# Residue replacements in a minibinder against an alpha/beta fold hydrolase

The target is an alpha/beta fold hydrolase from Bradyrhizobium.

Target sequence: MISNHQIASGQARLAATVVGHGDPVVFLHAAVCDSRMWRAQLDALGASNKAIAYDRRGFGETRAEKGDFSAVADLLAVIDAVGNGAPAILVGCSQGGRIALDTALLHPSYVRALVLIAPAVSGGPEPIYPPEIEG

Starting binder sequence: PRIPIPRLGRLRVFVIIPDDIDDDLAELLRPIIKVIIEGFEVRGPADVEVIDVSSDEELRRKIREIIERARQ

A model of the two together, with the target as the first chain:
Amino acid sequence: MISNHQIASGQARLAATVVGHGDPVVFLHAAVCDSRMWRAQLDALGASNKAIAYDRRGFGETRAEKGDFSAVADLLAVIDAVGNGAPAILVGCSQGGRIALDTALLHPSYVRALVLIAPAVSGGPEPIYPPEIEG
Amino acid sequence: PRIPIPRLGRLRVFVIIPDDIDDDLAELLRPIIKVIIEGFEVRGPADVEVIDVSSDEELRRKIREIIERARQ
């Protein structure tokens, strides 16, 4: 069973695909890709899990929006909207892996485990970013 | 780049889990990891590393190690 969603996060509508039911497994696509890179995994895991993939802002079916945004906040919105009320296993490739890592550090109660595939190399001295804008 | 899978000689997968993982989580993860790897057209065995962490500081330290090794 496949369903498509538009998940509100601030001004964005995040396009998400959900296959199956049960424990949430959320897939985060790499740069220059979109959620379709996970099609094979969604189909296979959806038989026994709630497999979820979404398009980040500016990718796939999710429009880019002007202004600052938090990729972590977007992921939390996805988990809140289509998760099963349980912490999720996060599977991230490259840049998606960095977002999953940040989410585990900032919001550990949302994350059951991390599966990182070729995670992005961005971890020299952590740049100081301004706090996220509350909306 | 069009495809986000860099350095295609081998697939590198890091699995980060709580230090006190129970059998239920381990049994859930094993088939998930298998499906993930099979969904990539891997031309050889994937490098899979399971990392147990018990604290935020250990998680941060392991992340630094992963990043340093990714430079190879």

All structures and binding effects described here are computed rather than measured.

## P18D and R60L

What happens with P18D in the binder's first strand and R60L in its second helix?

The pair is computed to be unfavorable and is dropped. Neither this mutant nor the starting design is placed reliably on the target, so contacts cannot explain the difference.

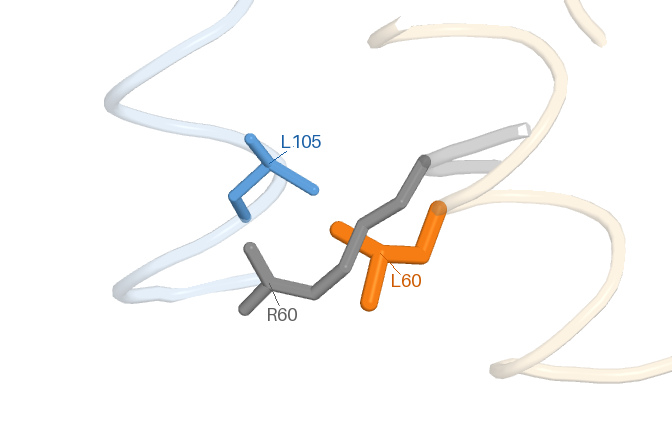
R60L near target L105, with the old side chain gray, the new one orange and the target blue. Dashes in these pictures mark polar contacts in a single prediction; the description keeps to bonds found in a majority of the models.

## L29F

How does L29F, in the binder's first helix, affect binding?

Computed binding goes down, so leucine stays. Phenylalanine is bulkier, but with the binding mode still uncertain, no particular contact can be blamed.

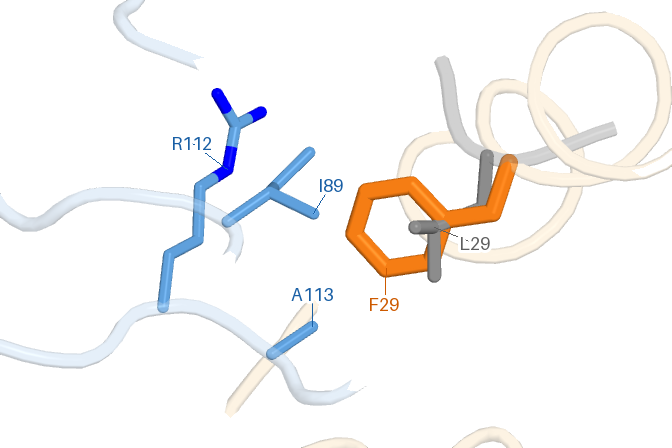
L29F beside target I89, R112 and A113.

## I32L and F40Y

What do I32L and F40Y do in the same helix?

They are predicted to impair binding and are left out. Both replacements are chemically conservative, and there is no dependable model of the complex to explain their cost.

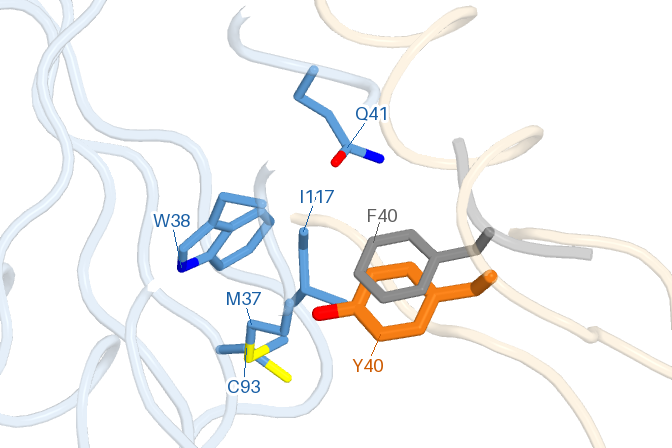
F40Y with target M37, W38, Q41, C93 and I117.

## R12L and R60A

How does the binder fare with R12L in the first strand and R60A in the second helix?

This mutant is predicted to bind more weakly, and the starting design remains the parent sequence. Two positive charges disappear, but the binder's placement is too uncertain to say whether that matters.

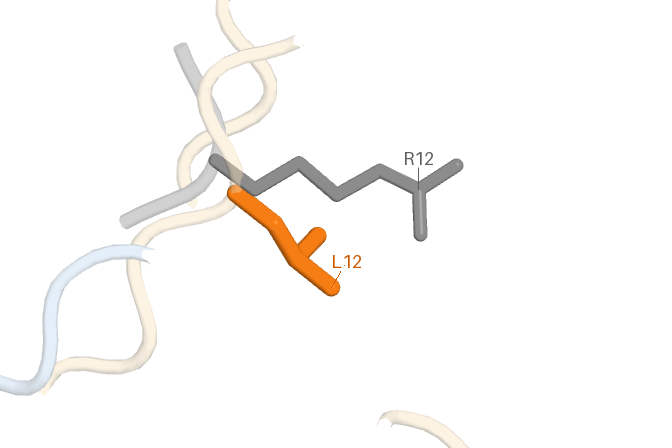
R12L, with no target residue close enough to draw.

## V35S

What follows from V35S in the first helix?

The mutant is predicted to bind much more tightly and becomes the parent sequence. The binder now has a well-defined position, in which S35 rests against target Q41 and hydrogen-bonds to it through its own backbone. Valine has the same backbone groups, so the likely advantage is that a small, polar side chain fits beside glutamine better than a branched, hydrophobic one.

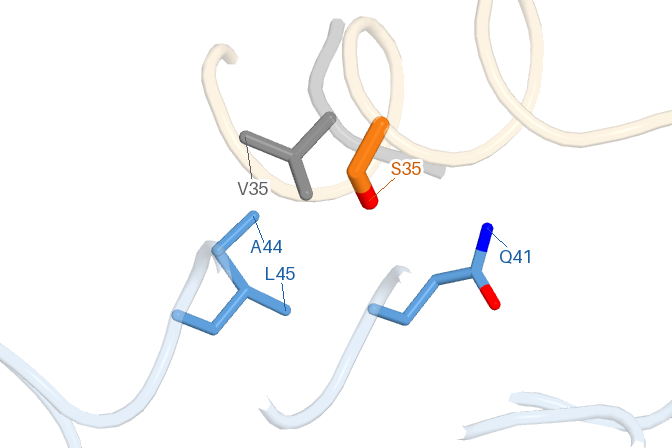
V35S next to target Q41, A44 and L45.

## F14I and I67F

What is the effect of F14I in the first strand with I67F in the second helix?

Computed binding is about the same, and the parent sequence stays. Binder I14 keeps the backbone hydrogen bond with target L116 but lacks the ring's contact with P119. Binder position 67 loses target V121, and binder P4 loses target R36. A new hydrogen bond from binder R60 to the backbone of target L105 may offset these losses.

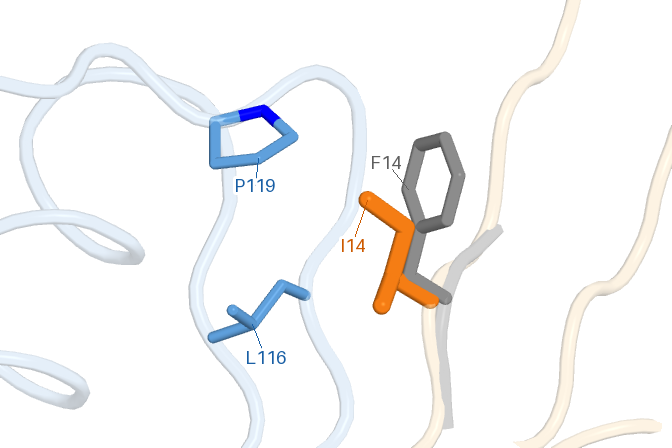
F14I with target L116 and P119.

## F14V and P18E

What about F14V and P18E, both in the first strand?

Together they are computed to be unfavorable, and neither is kept. Valine also preserves the bond to target L116 and loses P119, while binder E18 gives up proline's faint contact with target R112. Binder R60 again bonds to target L105, but binder L25 separates from target I89 and A113, and binder L59 from L105. This wider loss of hydrophobic packing may explain the decline.

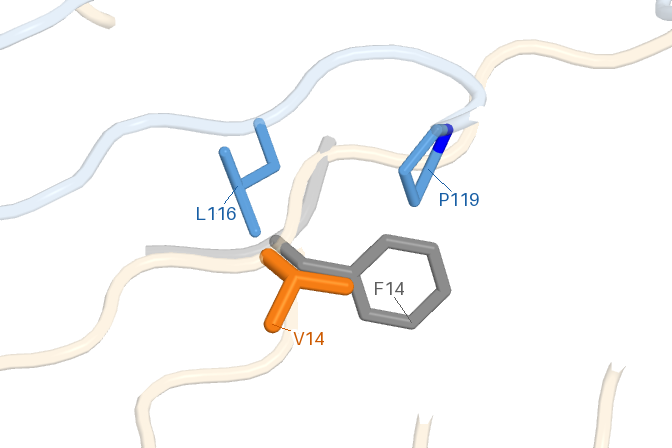
F14V with target L116 and P119.

## R12M and L25F

How does binding respond to R12M in the first strand and L25F in the first helix?

The mutant is predicted to bind more weakly and is set aside. Binder M12 retains the backbone bond with target A118, and F25 meets the same target residues as leucine: I89, R112 and A113. However, the binder shifts and its P4 leaves target R36. The larger ring may cause the shift, though the two replacements are not separated here.

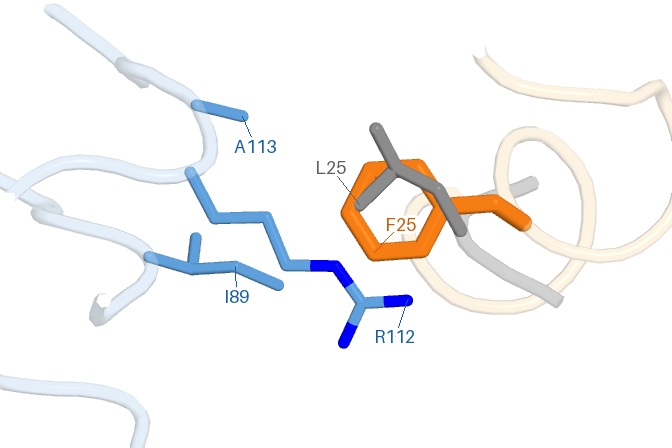
L25F against target I89, R112 and A113.

## P31E and D56P

What comes of P31E in the first helix and D56P in the second?

Computed binding goes up sharply, and both enter the parent sequence. Binder P56 packs against target P108, where aspartate had no lasting contact. Binder E31 only grazes target L45 and N49, whereas proline sat against L45. Along that helix, binder I32 gains target V115 and binder F40 gains target Q41, although binder L25 loses target A113. Removing a proline from within the helix may let it seat better while P56 adds nonpolar contact, but neither replacement can be credited alone.

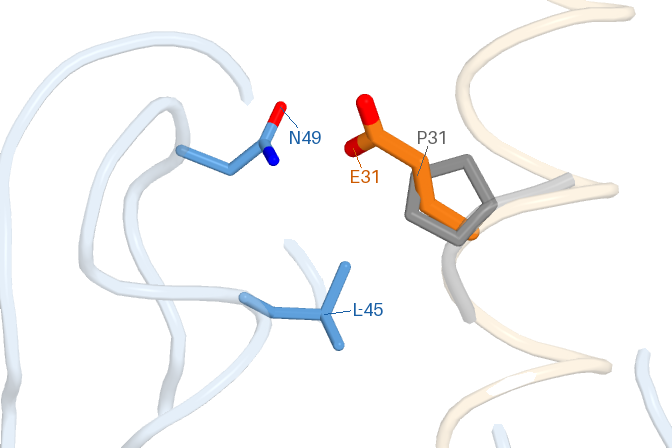
P31E near target L45 and N49.

## P6F and A46V

What do P6F in a binder loop and A46V in the second strand bring?

They are predicted to improve binding, and both are carried forward. Binder P6 lay against target C33 and M37, whereas F6 reaches C93 and P127. Binder P4 also gains target M37 and Y129. Position 46 has no stable target contact before or after, so the ring's nonpolar packing is the more visible explanation, though V46 could contribute through the binder's fold.

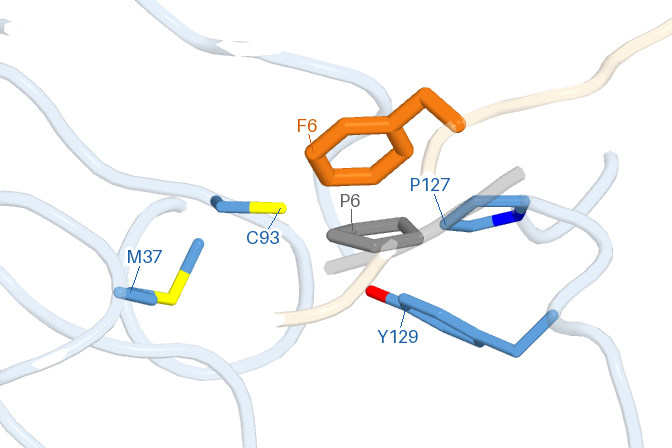
P6F with target M37, C93, P127 and Y129, the old binder overlaid on the new pose.

## R60L and A70F

How do R60L and A70F, both in the second helix, compare with the parent sequence?

They are computed to be strongly unfavorable and are discarded. Binder R60 lies against target L105, which leucine only brushes. Binder F70 loses alanine's slight contact with target G123. The added hydrophobic surface apparently finds nothing to settle against, although these small contact changes hardly account for so large a drop.

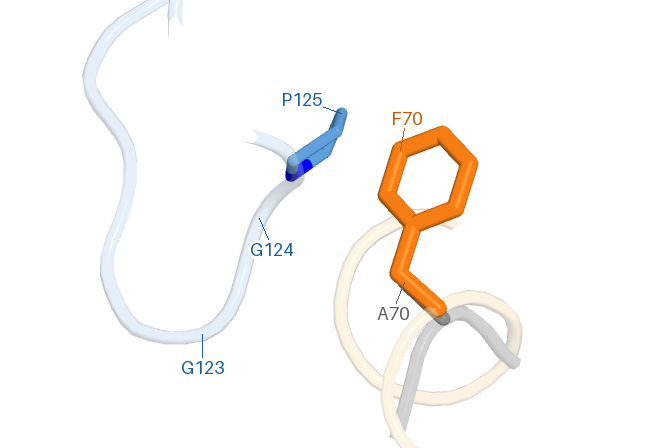
A70F near target G123, G124 and P125.

## V13L

Does V13L in the first strand change binding?

Predicted binding is essentially unchanged, so valine stays. Leucine trades glancing contacts with target V115, L116 and I117 for firmer packing against I117 alone, seemingly an even exchange.

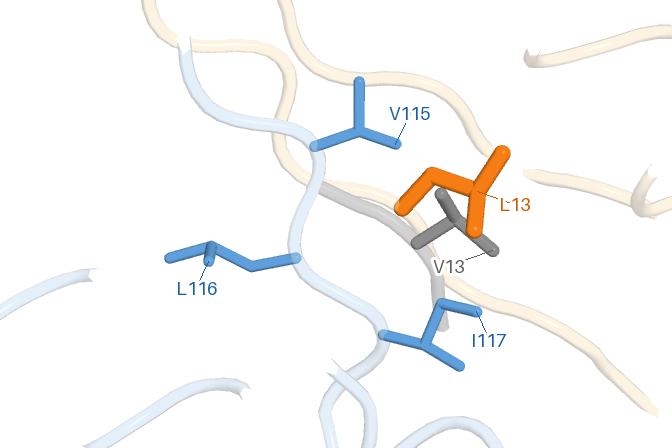
V13L alongside target V115, L116 and I117.

## F14W and L59W

What happens with two tryptophans, F14W in the first strand and L59W in the second helix?

Computed binding goes down, and the parent sequence stands. Binder W14 keeps phenylalanine's contacts and adds packing against target L116. Binder W59 meets target A104 and L114 instead of L101 and L105, while binder F6 and P56 lose target P127 and P108, respectively. The extra bulk may push these other contacts apart.

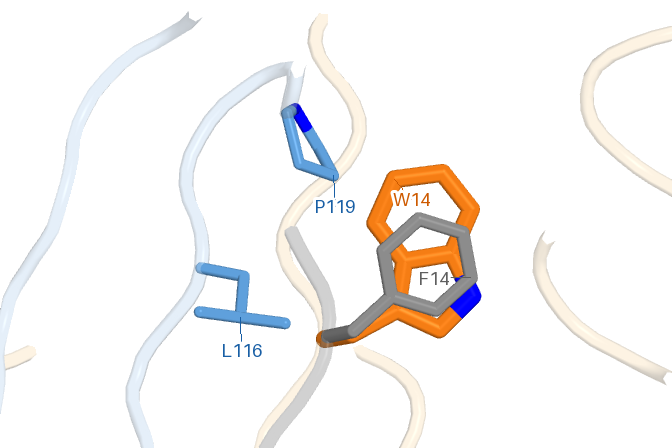
F14W with target L116 and P119.

## L25W

How does L25W fare alone in the first helix?

The mutant is predicted to bind far more weakly, so leucine is retained. Tryptophan keeps target I89 and R112 and reaches D23. Binder R2 gains a hydrogen bond to the backbone of target V32, and binder L29 meets target A113. Those gains do not explain the outcome, but together with the earlier L25F mutant, it suggests that aromatic bulk fits poorly here.

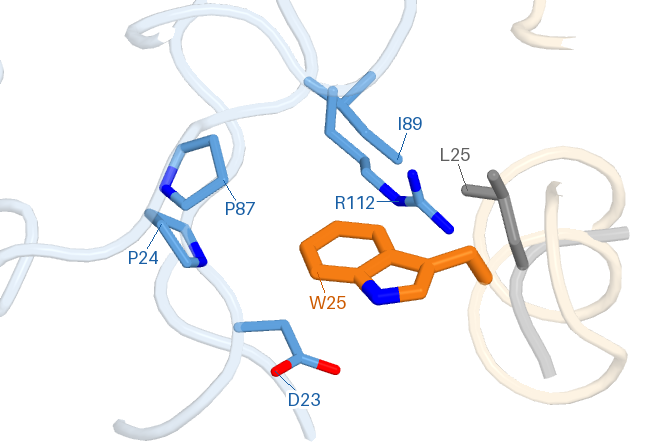
L25W among target D23, P24, P87, I89 and R112.

## I3N and I16M

What results from I3N in the binder's opening loop and I16M in its first strand?

The pair is predicted to impair binding severely and is not kept. Binder N3 rests on target M37, where isoleucine only skimmed R36 and M37. Binder M16 keeps the packing and backbone bond with target L114 and adds A113. Elsewhere, binder P4 and F6 lose target Y129 and P127, and the second helix trades target P108 for new contacts with A104, L105 and L114. This rearrangement may be the cost, and either replacement could cause it.

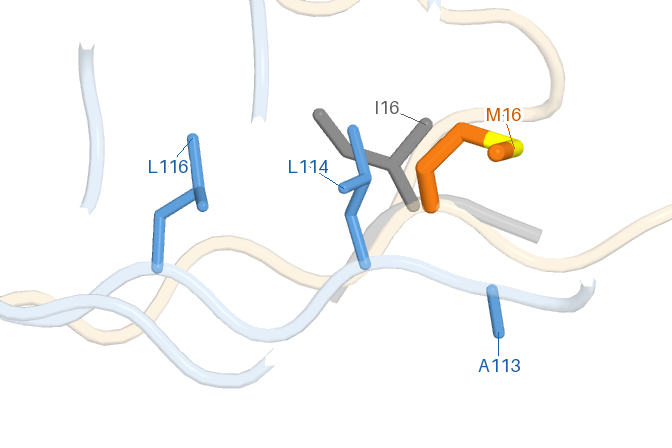
I16M beside target A113, L114 and L116.

## R71N

What does R71N do at the end of the second helix?

It is computed to be roughly neutral, and arginine stays. Binder R71 only brushes target S122 and G123, so little appears to be lost when asparagine makes no lasting contact.

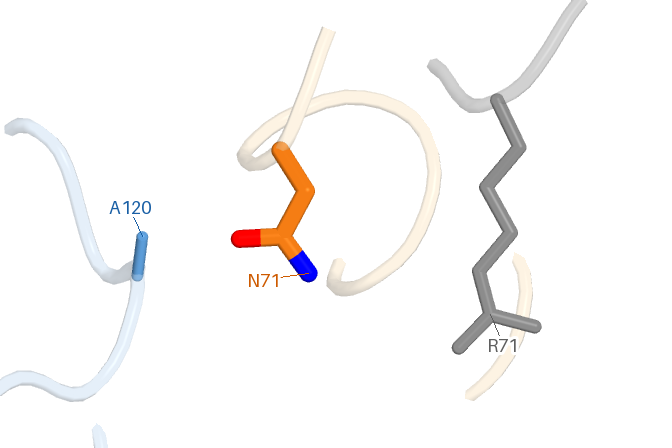
R71N near target A120, the old binder overlaid on the new pose.

## The resulting design and what the target favors

The best design carries P6F, P31E, V35S, A46V and D56P. It has a confidently modelled interface and is predicted to bind far more tightly than the start.

Final binder sequence: PRIPIFRLGRLRVFVIIPDDIDDDLAELLREIIKSIIEGFEVRGPVDVEVIDVSSPEELRRKIREIIERARQ

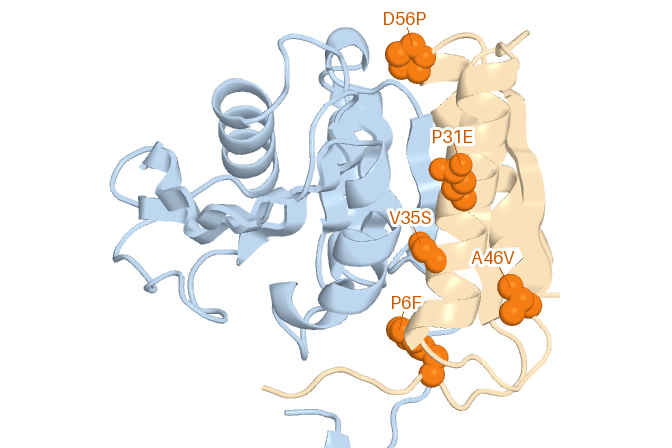
The final complex, with the target pale blue, the binder pale orange and side chains that differ from the start as orange spheres.

The predictions favor a binder strand whose positions 12, 14 and 16 pair through their backbones with target A118, L116 and L114. These bonds persist even in unfavorable mutants, so the surrounding packing appears to matter too.

On the first helix, the favored pattern is aliphatic side chains at 25, 28, 29, 32 and 36, covering target V25, I89, V91, V115 and I117, with binder F40 against target M37 and W38. A small serine at 35, facing target Q41, is the only replacement shown to be favorable on its own. At the flanks, nonpolar binder P4 and F6 cover target M37, C93, P127 and Y129, while binder P56, L59, R60, I63 and I67 lie along target P108, L105, L101 and V121. The favored design also has no proline at 31.

The predictions argue against aromatic residues at binder position 25, paired tryptophans at 14 and 59, and I3N with I16M. Every mutant lacking R60 also fares worse, though each carries a second replacement. Lightly engaged positions 13 and 71 tolerate the changes tried, and extra contacts alone do not ensure tighter predicted binding.